Interviewer: How does a small helical binder grip a surface where greasy leucines and tryptophans lie among positively charged arginines and lysines? That is the problem posed by this site on a hemerythrin domain-containing protein from Chitinophagaceae.

The target sequence is: MKKITPLKRSKHLVVLSRDHHQGLLVVWKLRQGLANHVAADTLLAFLRHEFRHHLEPHFQIEENQLFGALPADDALKLTAEAQHSQLRHLAREAGKIPEGGENIQENGYKLAEAFAMLLDDHIRFEERILFPHLEKMLTESQLEAIGAQLESEHALTQEVPWQQPFWLRK

The 69-residue starting binder is: MSDQELFEAVFSAMRELIAAFQREHGRSPTEEEFERIFRAVMEAKGPGLSPENRREIRRQFKRYLYDED

Folding the sequences together gives this model.
């Protein structure tokens, strides 16, 4: 097996890469809940909590401060924007699933699985495709200016922990 | 410290050290550098963390850093 060359990462984007580790932890927690058949309404409440408090603020920062640095018709930017839009859609749909019916568990599990899969794909796309593209397209001076804005907006965010650790084994 | 608190503390320490490494070096750690970071965190904060949870934390970071399944 060939050794993988370490991925370059501009120090000016590290604040976003740091967030992506937490995003992959959300993916893992959802997958643990699915594998253990945690109640669907619990999984969807967790999904909506993480989206509202952690993922949506992260997406807004990227959209406000990072994506504008690329041309309007940049295909990789458009891909990331579409993924953000679909993740928002799935989070909204999670809030619409009514409690109590037989199909609610099945539909809730399908939605949680779709969200986890798309979030995983999105984070990997940004880290391995989009961020290298940005690092190639932008000068160090442009990256530094963007990095300052990313840090400033990120400093306004707050972590809101979830209280029910359904992903840990007893 | 609860199992959740220990898991999150260890995960957070890993996240911060990898971010610090990336800021300093302009790249992700090599697998060898990662294993040194991982070993150091497990020695400092890992007593009490189950072997399964240690493996899971390692897997999550390696999936990210090295595009592993």
């Amino acid at each position: 097996m060939k050794k993988i060359t370490p991925l370059k990462r501009s120090k000016h984007l590290v604040v976003l890469s740091r967030d992506h580790h937490q995003g992959l932890l959300v993916v893992w927690k959802l997958r643990q809940g699915l594998a253990n058949h945690v109640a669907a309404d619990t999984l969807l409440a967790f999904l909506r909590h993480e989206f509202r408090h952690h993922l949506e603020p992260h997406f807004q920062i990227e959209e406000n401060q990072l994506f504008g640095a690329l041309p309007a018709d940049d295909a990789l930017k458009l891909t990331a924007e579409a993924q953000h839009s679909q993740l928002r859609h799935l989070a909204r749909e999670a809030g619409k699933i009514p409690e109590g019916g037989e199909n609610i568990q099945e539909n809730g599990y399908k939605l949680a699985e779709a969200f986890a899969m798309l979030l995983d794909d999105h984070i990997r796309f940004e880290e391995r495709i989009l961020f290298p593209h940005l690092e190639k397209m932008l000068t160090e001076s442009q990256l530094e200016a963007i990095g300052a804005q990313l840090e400033s907006e990120h400093a306004l965010t707050q972590e809101v922990p979830w209280q029910q650790p359904f992903w840990l084994r007893k | 410290m609860s199992d959740q608190e220990l898991f999150e503390a260890v995960f957070s320490a890993m996240r911060e050290l990898i971010a610090a490494f990336q800021r300093e070096h302009g790249r992700s750690p090599t697998e060898e550098e990662f294993e040194r970071i991982f070993r150091a965190v497990m020695e400092a904060k890992g007593p009490g963390l189950s072997p399964e949870n240690r493996r899971e934390i390692r897997r999550q970071f390696k999936r990210y850093l090295y595009d592993e399944d």

Designer: It lays its first and third helices against the target, with loops reaching the edges of the site. Every structure and binding effect here is predicted, and none is measured. Each round is compared with the parent, the best design so far.

Interviewer: The first mutation is Arg15Ser, in the binder's first helix. Arg15 lies against the target's Arg18 and His21, hydrogen-bonds to its Gln22 and forms a salt bridge with Glu159. What happens?

Designer: The calculation favors it, and it becomes the parent. Ser15 hydrogen-bonds to target His21, as binder Tyr64 now does too. Removing a positive charge beside target Arg18 probably outweighs losing the salt bridge.

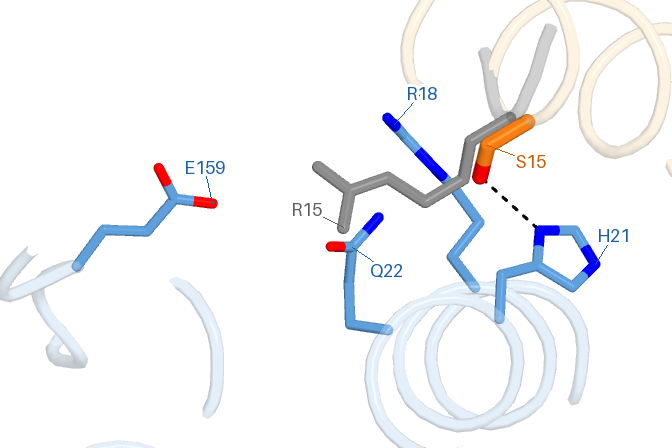
Arg15Ser, with the old side chain in gray, the new one in orange and target Arg18, His21, Gln22 and Glu159 in blue. Here and below, any dashes link polar atoms that lie close in one sampled model; the text follows the consensus of the predictions, so the two can differ.

Interviewer: What about Gln22Arg? The binder's Gln22 only grazes target Arg9, Val14 and Ser17.

Designer: It is far less likely to bind, by the model. Arg22 finds a salt bridge with target Glu127 but presses against Arg9, and repulsion there may cost more than the bridge returns.

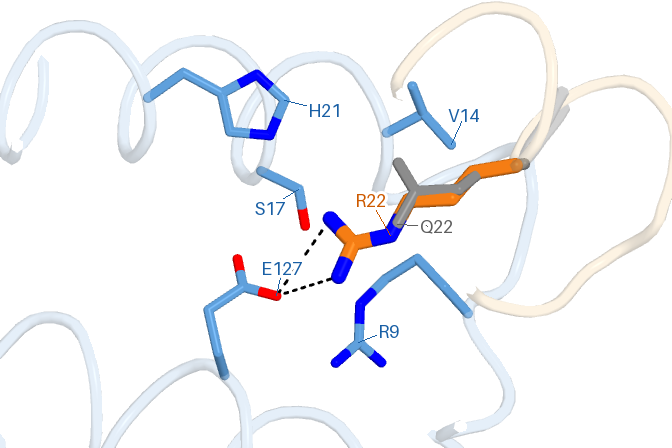
Gln22Arg with target Arg9, Val14, Ser17, His21 and Glu127.

Interviewer: Next is Asp3Ala+Glu8Trp. Asp3 skims target Leu168, and Glu8 pairs with Lys29.

Designer: Together they are predicted to destabilize the complex severely. Ala3 stays peripheral, while Trp8 rests on target Leu25. I suspect the lost salt bridge, though neither mutation is tested alone.

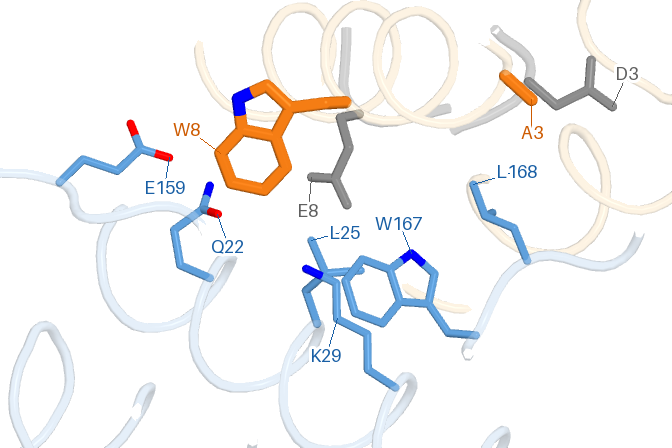
Glu8Trp, made with Asp3Ala, near target Leu25, Lys29, Trp167 and Leu168.

Interviewer: And Tyr64Ala, in the third helix? Tyr64 contacts target His21, Leu24 and Glu127, hydrogen-bonds to His21 and Glu127, and binds Arg128 through its backbone.

Designer: The calculation disfavors it. Alanine hardly reaches the target, so it probably leaves unfilled the space the ring occupies.

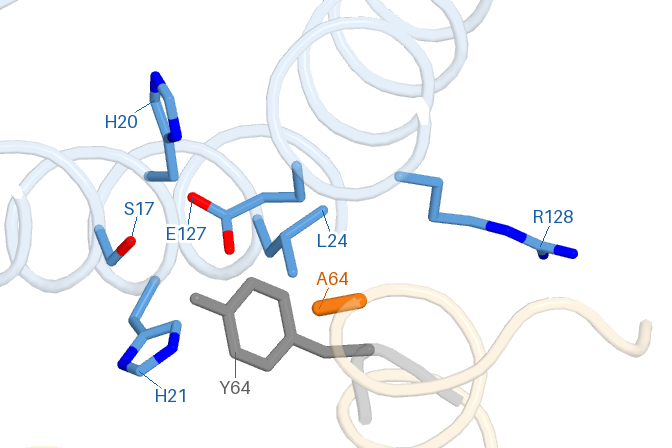
Tyr64Ala with target His21, Leu24, Glu127 and Arg128.

Interviewer: How does Gln4Glu fare? Gln4 sits against target Pro165, Trp167 and Leu168.

Designer: It is more likely to bind, by the model, and is carried forward. Glu4 lies against target Trp28 and Leu168, while binder Phe7 and Glu8 gain contact with Leu25, and Phe11 with Leu24. No salt bridge appears at Glu4, so the benefit may come from how the helix settles.

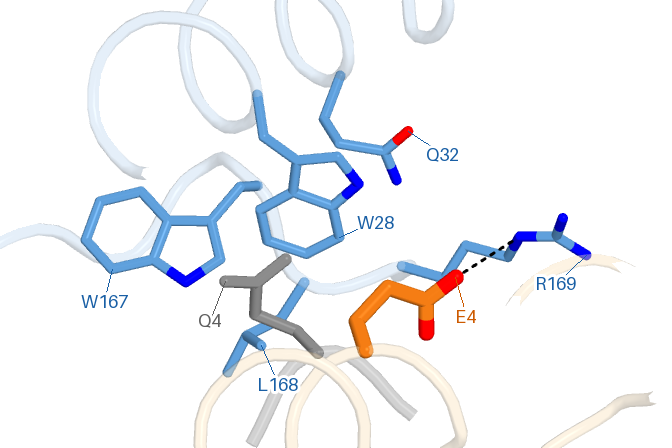
Gln4Glu, with the old binder laid onto the new pose, near target Trp28, Trp167 and Leu168.

Interviewer: Ser28Arg changes a binder loop residue that makes a backbone-to-backbone hydrogen bond with target Leu7. What follows?

Designer: The prediction is a less stable complex. The backbone bond survives and Arg28 pairs with target Glu127, but it also approaches Arg9. As in round two, like charges may be responsible.

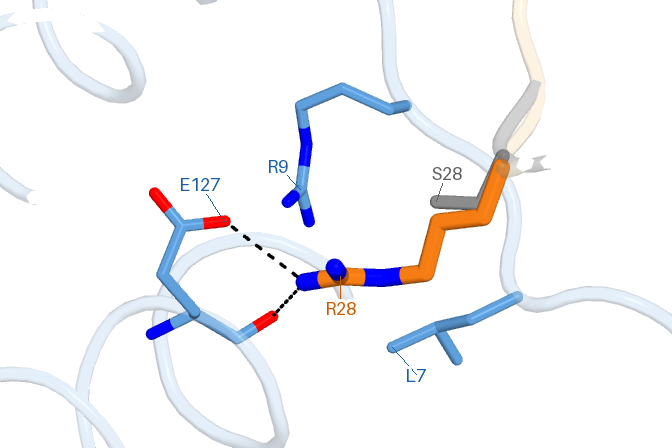
Ser28Arg with target Leu7, Arg9 and Glu127.

Interviewer: Consider Gln22Trp+Phe61Arg. Binder Gln22 now touches target Arg9, and Phe61 leans on His21.

Designer: This pair is strongly disfavored by the calculation. The model cannot place the binder reliably, so there are no new contacts to interpret. Crowding at 22 or a charge replacing the ring at 61 could contribute.

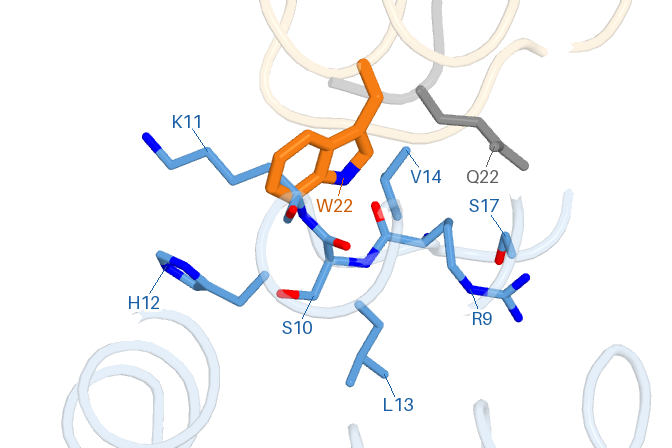
Gln22Trp, with the variant laid onto the earlier design's pose, near target Arg9, Val14 and Ser17.

Interviewer: What does Phe61Asn do, replacing that same ring beside target His21?

Designer: Binding becomes less likely, by the model. Asn61 hydrogen-bonds to His21, but binder Tyr64 loses its own bond to it. A small polar group seems a poor substitute for broad nonpolar contact.

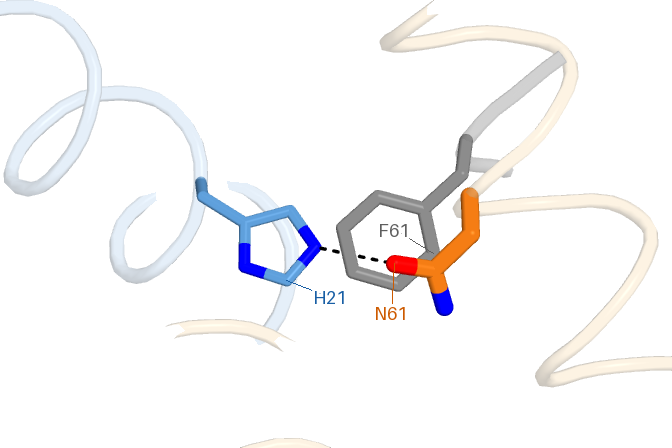
Phe61Asn with target His21.

Interviewer: And Arg23Met? Arg23 touches target Val14 and sits near the like charge of Arg18.

Designer: Predicted stability is essentially unchanged, so the parent stays. Met23 contacts target Lys11 and Val14. Apparently this particular repulsion costs little.

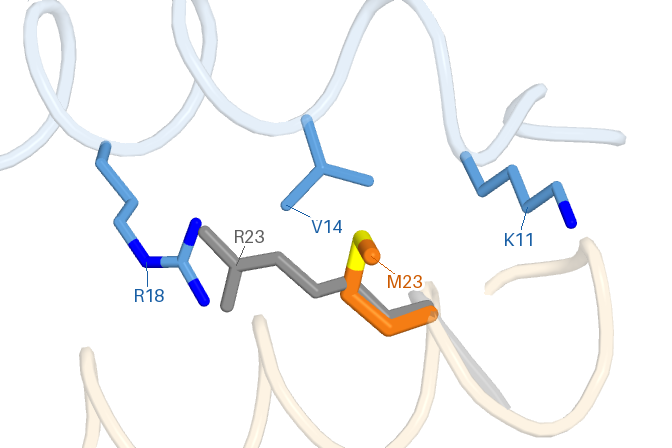
Arg23Met with target Lys11, Val14 and Arg18.

Interviewer: Now Glu5Trp+Arg63Tyr. Glu5 contacts target Leu168. Arg63 pairs with Asp120 and lies near Arg124, which its backbone hydrogen-bonds.

Designer: The combination is predicted to destabilize the complex. Trp5 still touches Leu168, and Tyr63 lies along target Arg124 and Arg128, its backbone now binding Arg128. Losing the Asp120 salt bridge is a plausible cause, but Trp5 could share the blame.

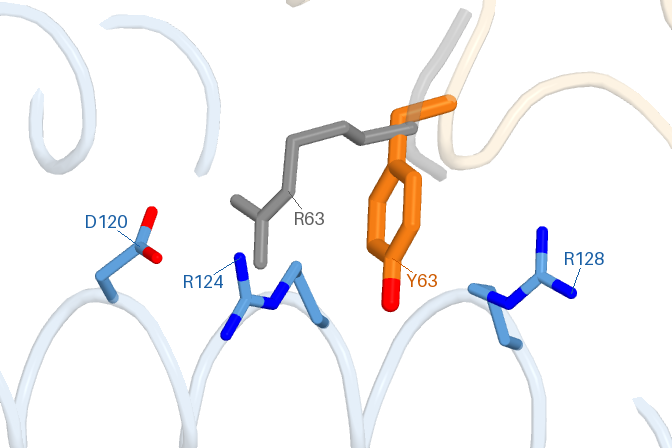
Arg63Tyr with target Asp120, Arg124 and Arg128.

Interviewer: What of Ser15Thr+Asp67Tyr? Ser15 hydrogen-bonds to target His21, and Asp67, in the binder's tail, pairs with Arg124 and Arg128.

Designer: The calculation has no real preference, and neither is kept. Thr15 touches His21 without the hydrogen bond. Tyr67 moves to target Thr5, Pro6 and Leu7, making a backbone bond to Thr5. These new contacts may offset the lost ones.

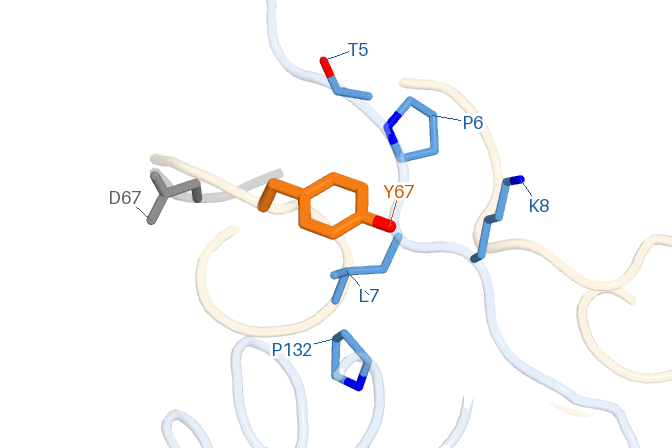
Asp67Tyr, with the old binder laid onto the new pose, near target Thr5, Pro6 and Leu7.

Interviewer: Then comes Phe7Tyr+Ala19Leu. Phe7 lies against target Leu25 and Trp28, and Ala19 against Arg18.

Designer: They are predicted to stabilize the complex, and both enter the parent. Tyr7 keeps the same partners, while Leu19 spreads across target Val14, Ser17, Arg18 and His21. Binder Arg63 also gains a salt bridge with Asp121. Better filling at 19 is a reasonable explanation, although the two mutations are not separated.

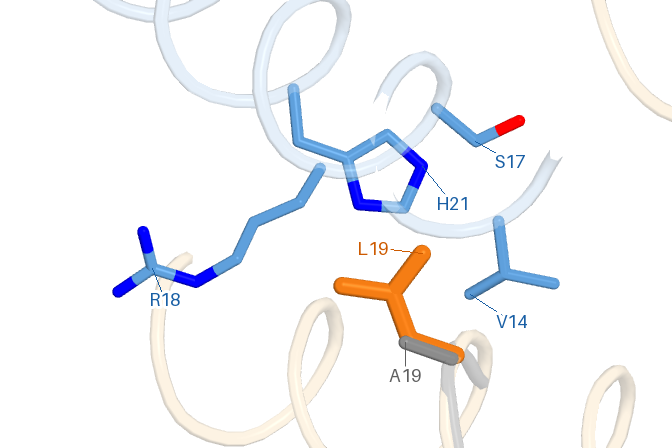
Ala19Leu with target Val14, Ser17, Arg18 and His21.

Interviewer: What happens with Leu19Tyr, at that spot against target Val14, Ser17, Arg18 and His21?

Designer: It is disfavored by the calculation. Tyr19 retains Val14 and Arg18 but loses Ser17 and His21. A long, flat ring probably follows this surface less well than branched leucine.

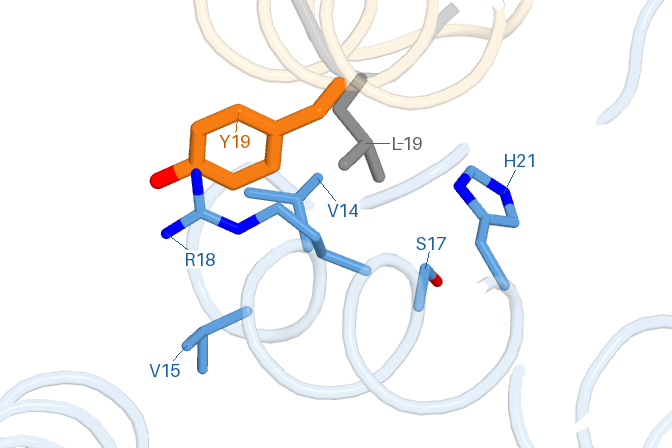
Leu19Tyr with target Val14, Ser17, Arg18 and His21.

Interviewer: And Glu8Asp+Ile18Asn? Glu8 touches target Leu25 and pairs with Lys29, while Ile18 contacts His21.

Designer: The model finds binding about equally likely, so the parent stands. Asp8 preserves the salt bridge, and Asn18 has no consistent partner. With round three, this suggests that charge matters more than length at 8.

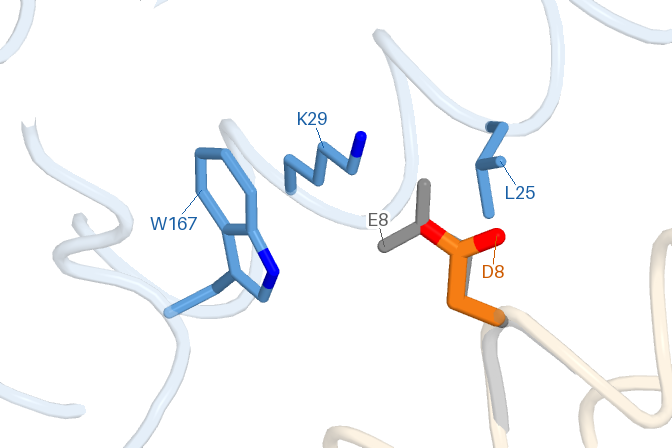
Glu8Asp with target Leu25, Lys29 and Trp167.

Interviewer: Take Gln22Met+Tyr64Leu. Binder Gln22 rests on target Arg9. Tyr64 contacts His21, Leu24 and Glu127, with hydrogen bonds to His21 and, through its backbone, Arg128.

Designer: Predicted stability holds level, and the pair is not adopted. Met22 stays against Arg9, and Leu64 touches target Leu24, Arg124 and Glu127 without those hydrogen bonds. Since alanine is disfavored at 64, bulk may matter more than the hydroxyl, though Met22 could be compensating.

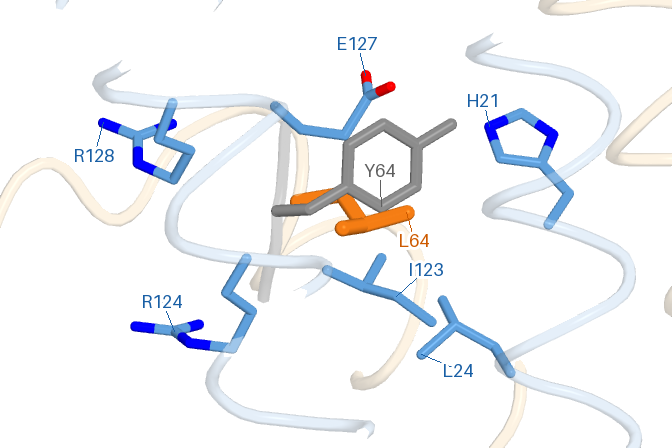
Tyr64Leu with target His21, Leu24, Arg124 and Glu127.

Interviewer: How about Ser28Gln, where the binder's backbone binds target Leu7?

Designer: It is neither favored nor disfavored. Gln28 keeps that bond and adds contact with Leu7. A longer neutral side chain is tolerated, which supports charge as the trouble with arginine here.

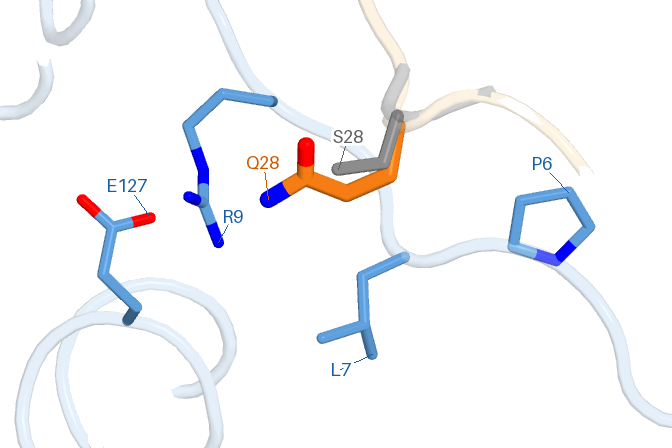
Ser28Gln with target Pro6, Leu7, Arg9 and Glu127.

Interviewer: And Glu4Ser? Glu4 lies against target Trp28, Trp167 and Leu168.

Designer: The model sees little difference. Ser4 touches Leu168 and hydrogen-bonds to the backbone of Trp167. A negative charge therefore seems unnecessary, and the contacts do not fully explain why glutamine does less well.

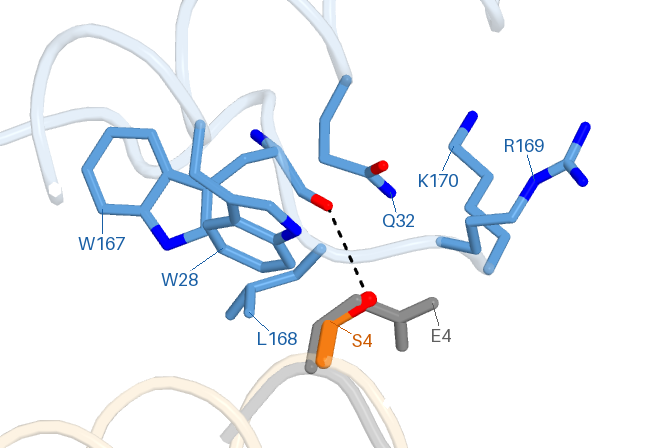
Glu4Ser with target Trp28, Trp167 and Leu168.

Interviewer: Asp69Ser alters the binder's C-terminal residue, which pairs with target Arg124. What is the effect?

Designer: The complex is predicted to be about as stable. Ser69 makes no lasting contact. A salt bridge at a mobile chain end may be worth little, especially with binder Asp67 serving the same arginine.

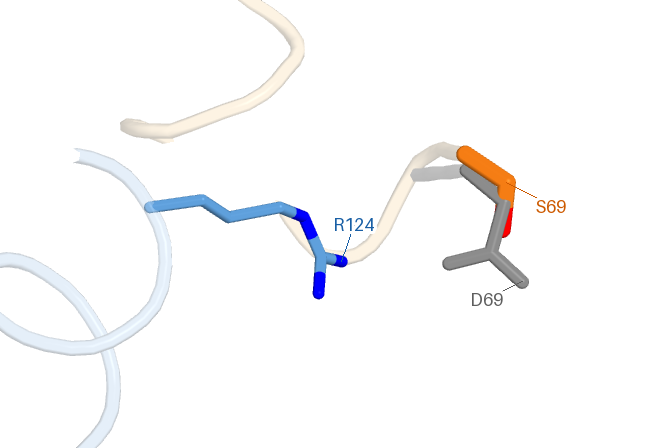
Asp69Ser with target Arg124.

Interviewer: What about Arg23Ala, where the arginine touches target Val14?

Designer: The calculation is indifferent, and the parent is retained. Ala23 only brushes target Lys11 and Val14. As methionine is also tolerated, this side chain seems to contribute little.

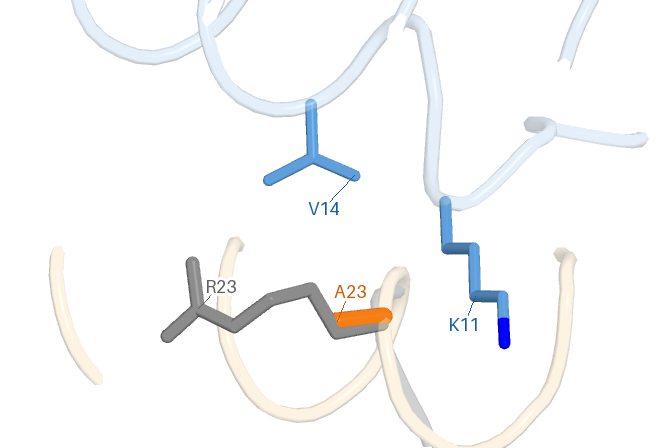
Arg23Ala with target Lys11 and Val14.

Interviewer: Which design comes out best overall?

Designer: The one carrying Gln4Glu+Phe7Tyr+Arg15Ser+Ala19Leu. By the model, it is far more likely to bind than the starting design, and its interface is predicted with confidence.

Its sequence is: MSDEELYEAVFSAMSELILAFQREHGRSPTEEEFERIFRAVMEAKGPGLSPENRREIRRQFKRYLYDED

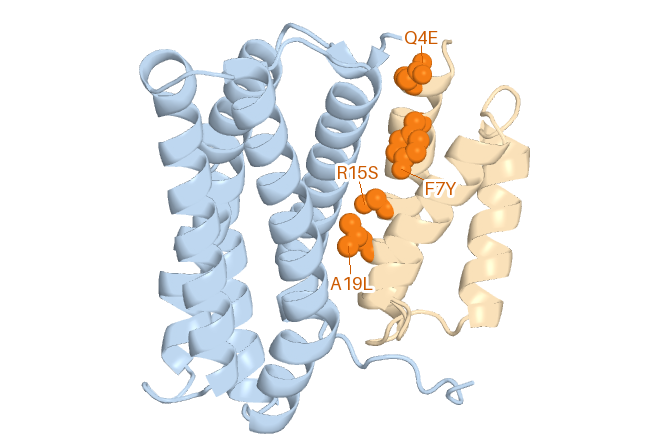
The whole final complex, with the target in pale blue, the binder in pale orange and the side chains that differ from the start as orange spheres.

Interviewer: So what does this target want from a binder?

Designer: The predictions favor close nonpolar contact around the target helix bearing His21, Leu24, Leu25 and Trp28. That means leucine at binder position 19, phenylalanine at 61 and a substantial side chain at 64, with a small one such as serine at 15. Rings at 7 and 11 cover the same helix, although neither is tested by removal.

Around that core, the predictions appear to favor an acid at binder position 8 for target Lys29 and arginine at 63 for Asp120 and Asp121, both inferred from paired mutations. Glutamate or serine suits position 4. The binder's loop holds target Leu7 and Arg9 through backbone bonds, and positions 23 and 69 are permissive.

The calculation argues against arginine at binder positions 15, 22 and 28, where it meets target Arg18 or Arg9, even though each offers a salt bridge. It also disfavors tyrosine at 19, asparagine at 61 and alanine at 64, all of which give up close contact with the target around His21.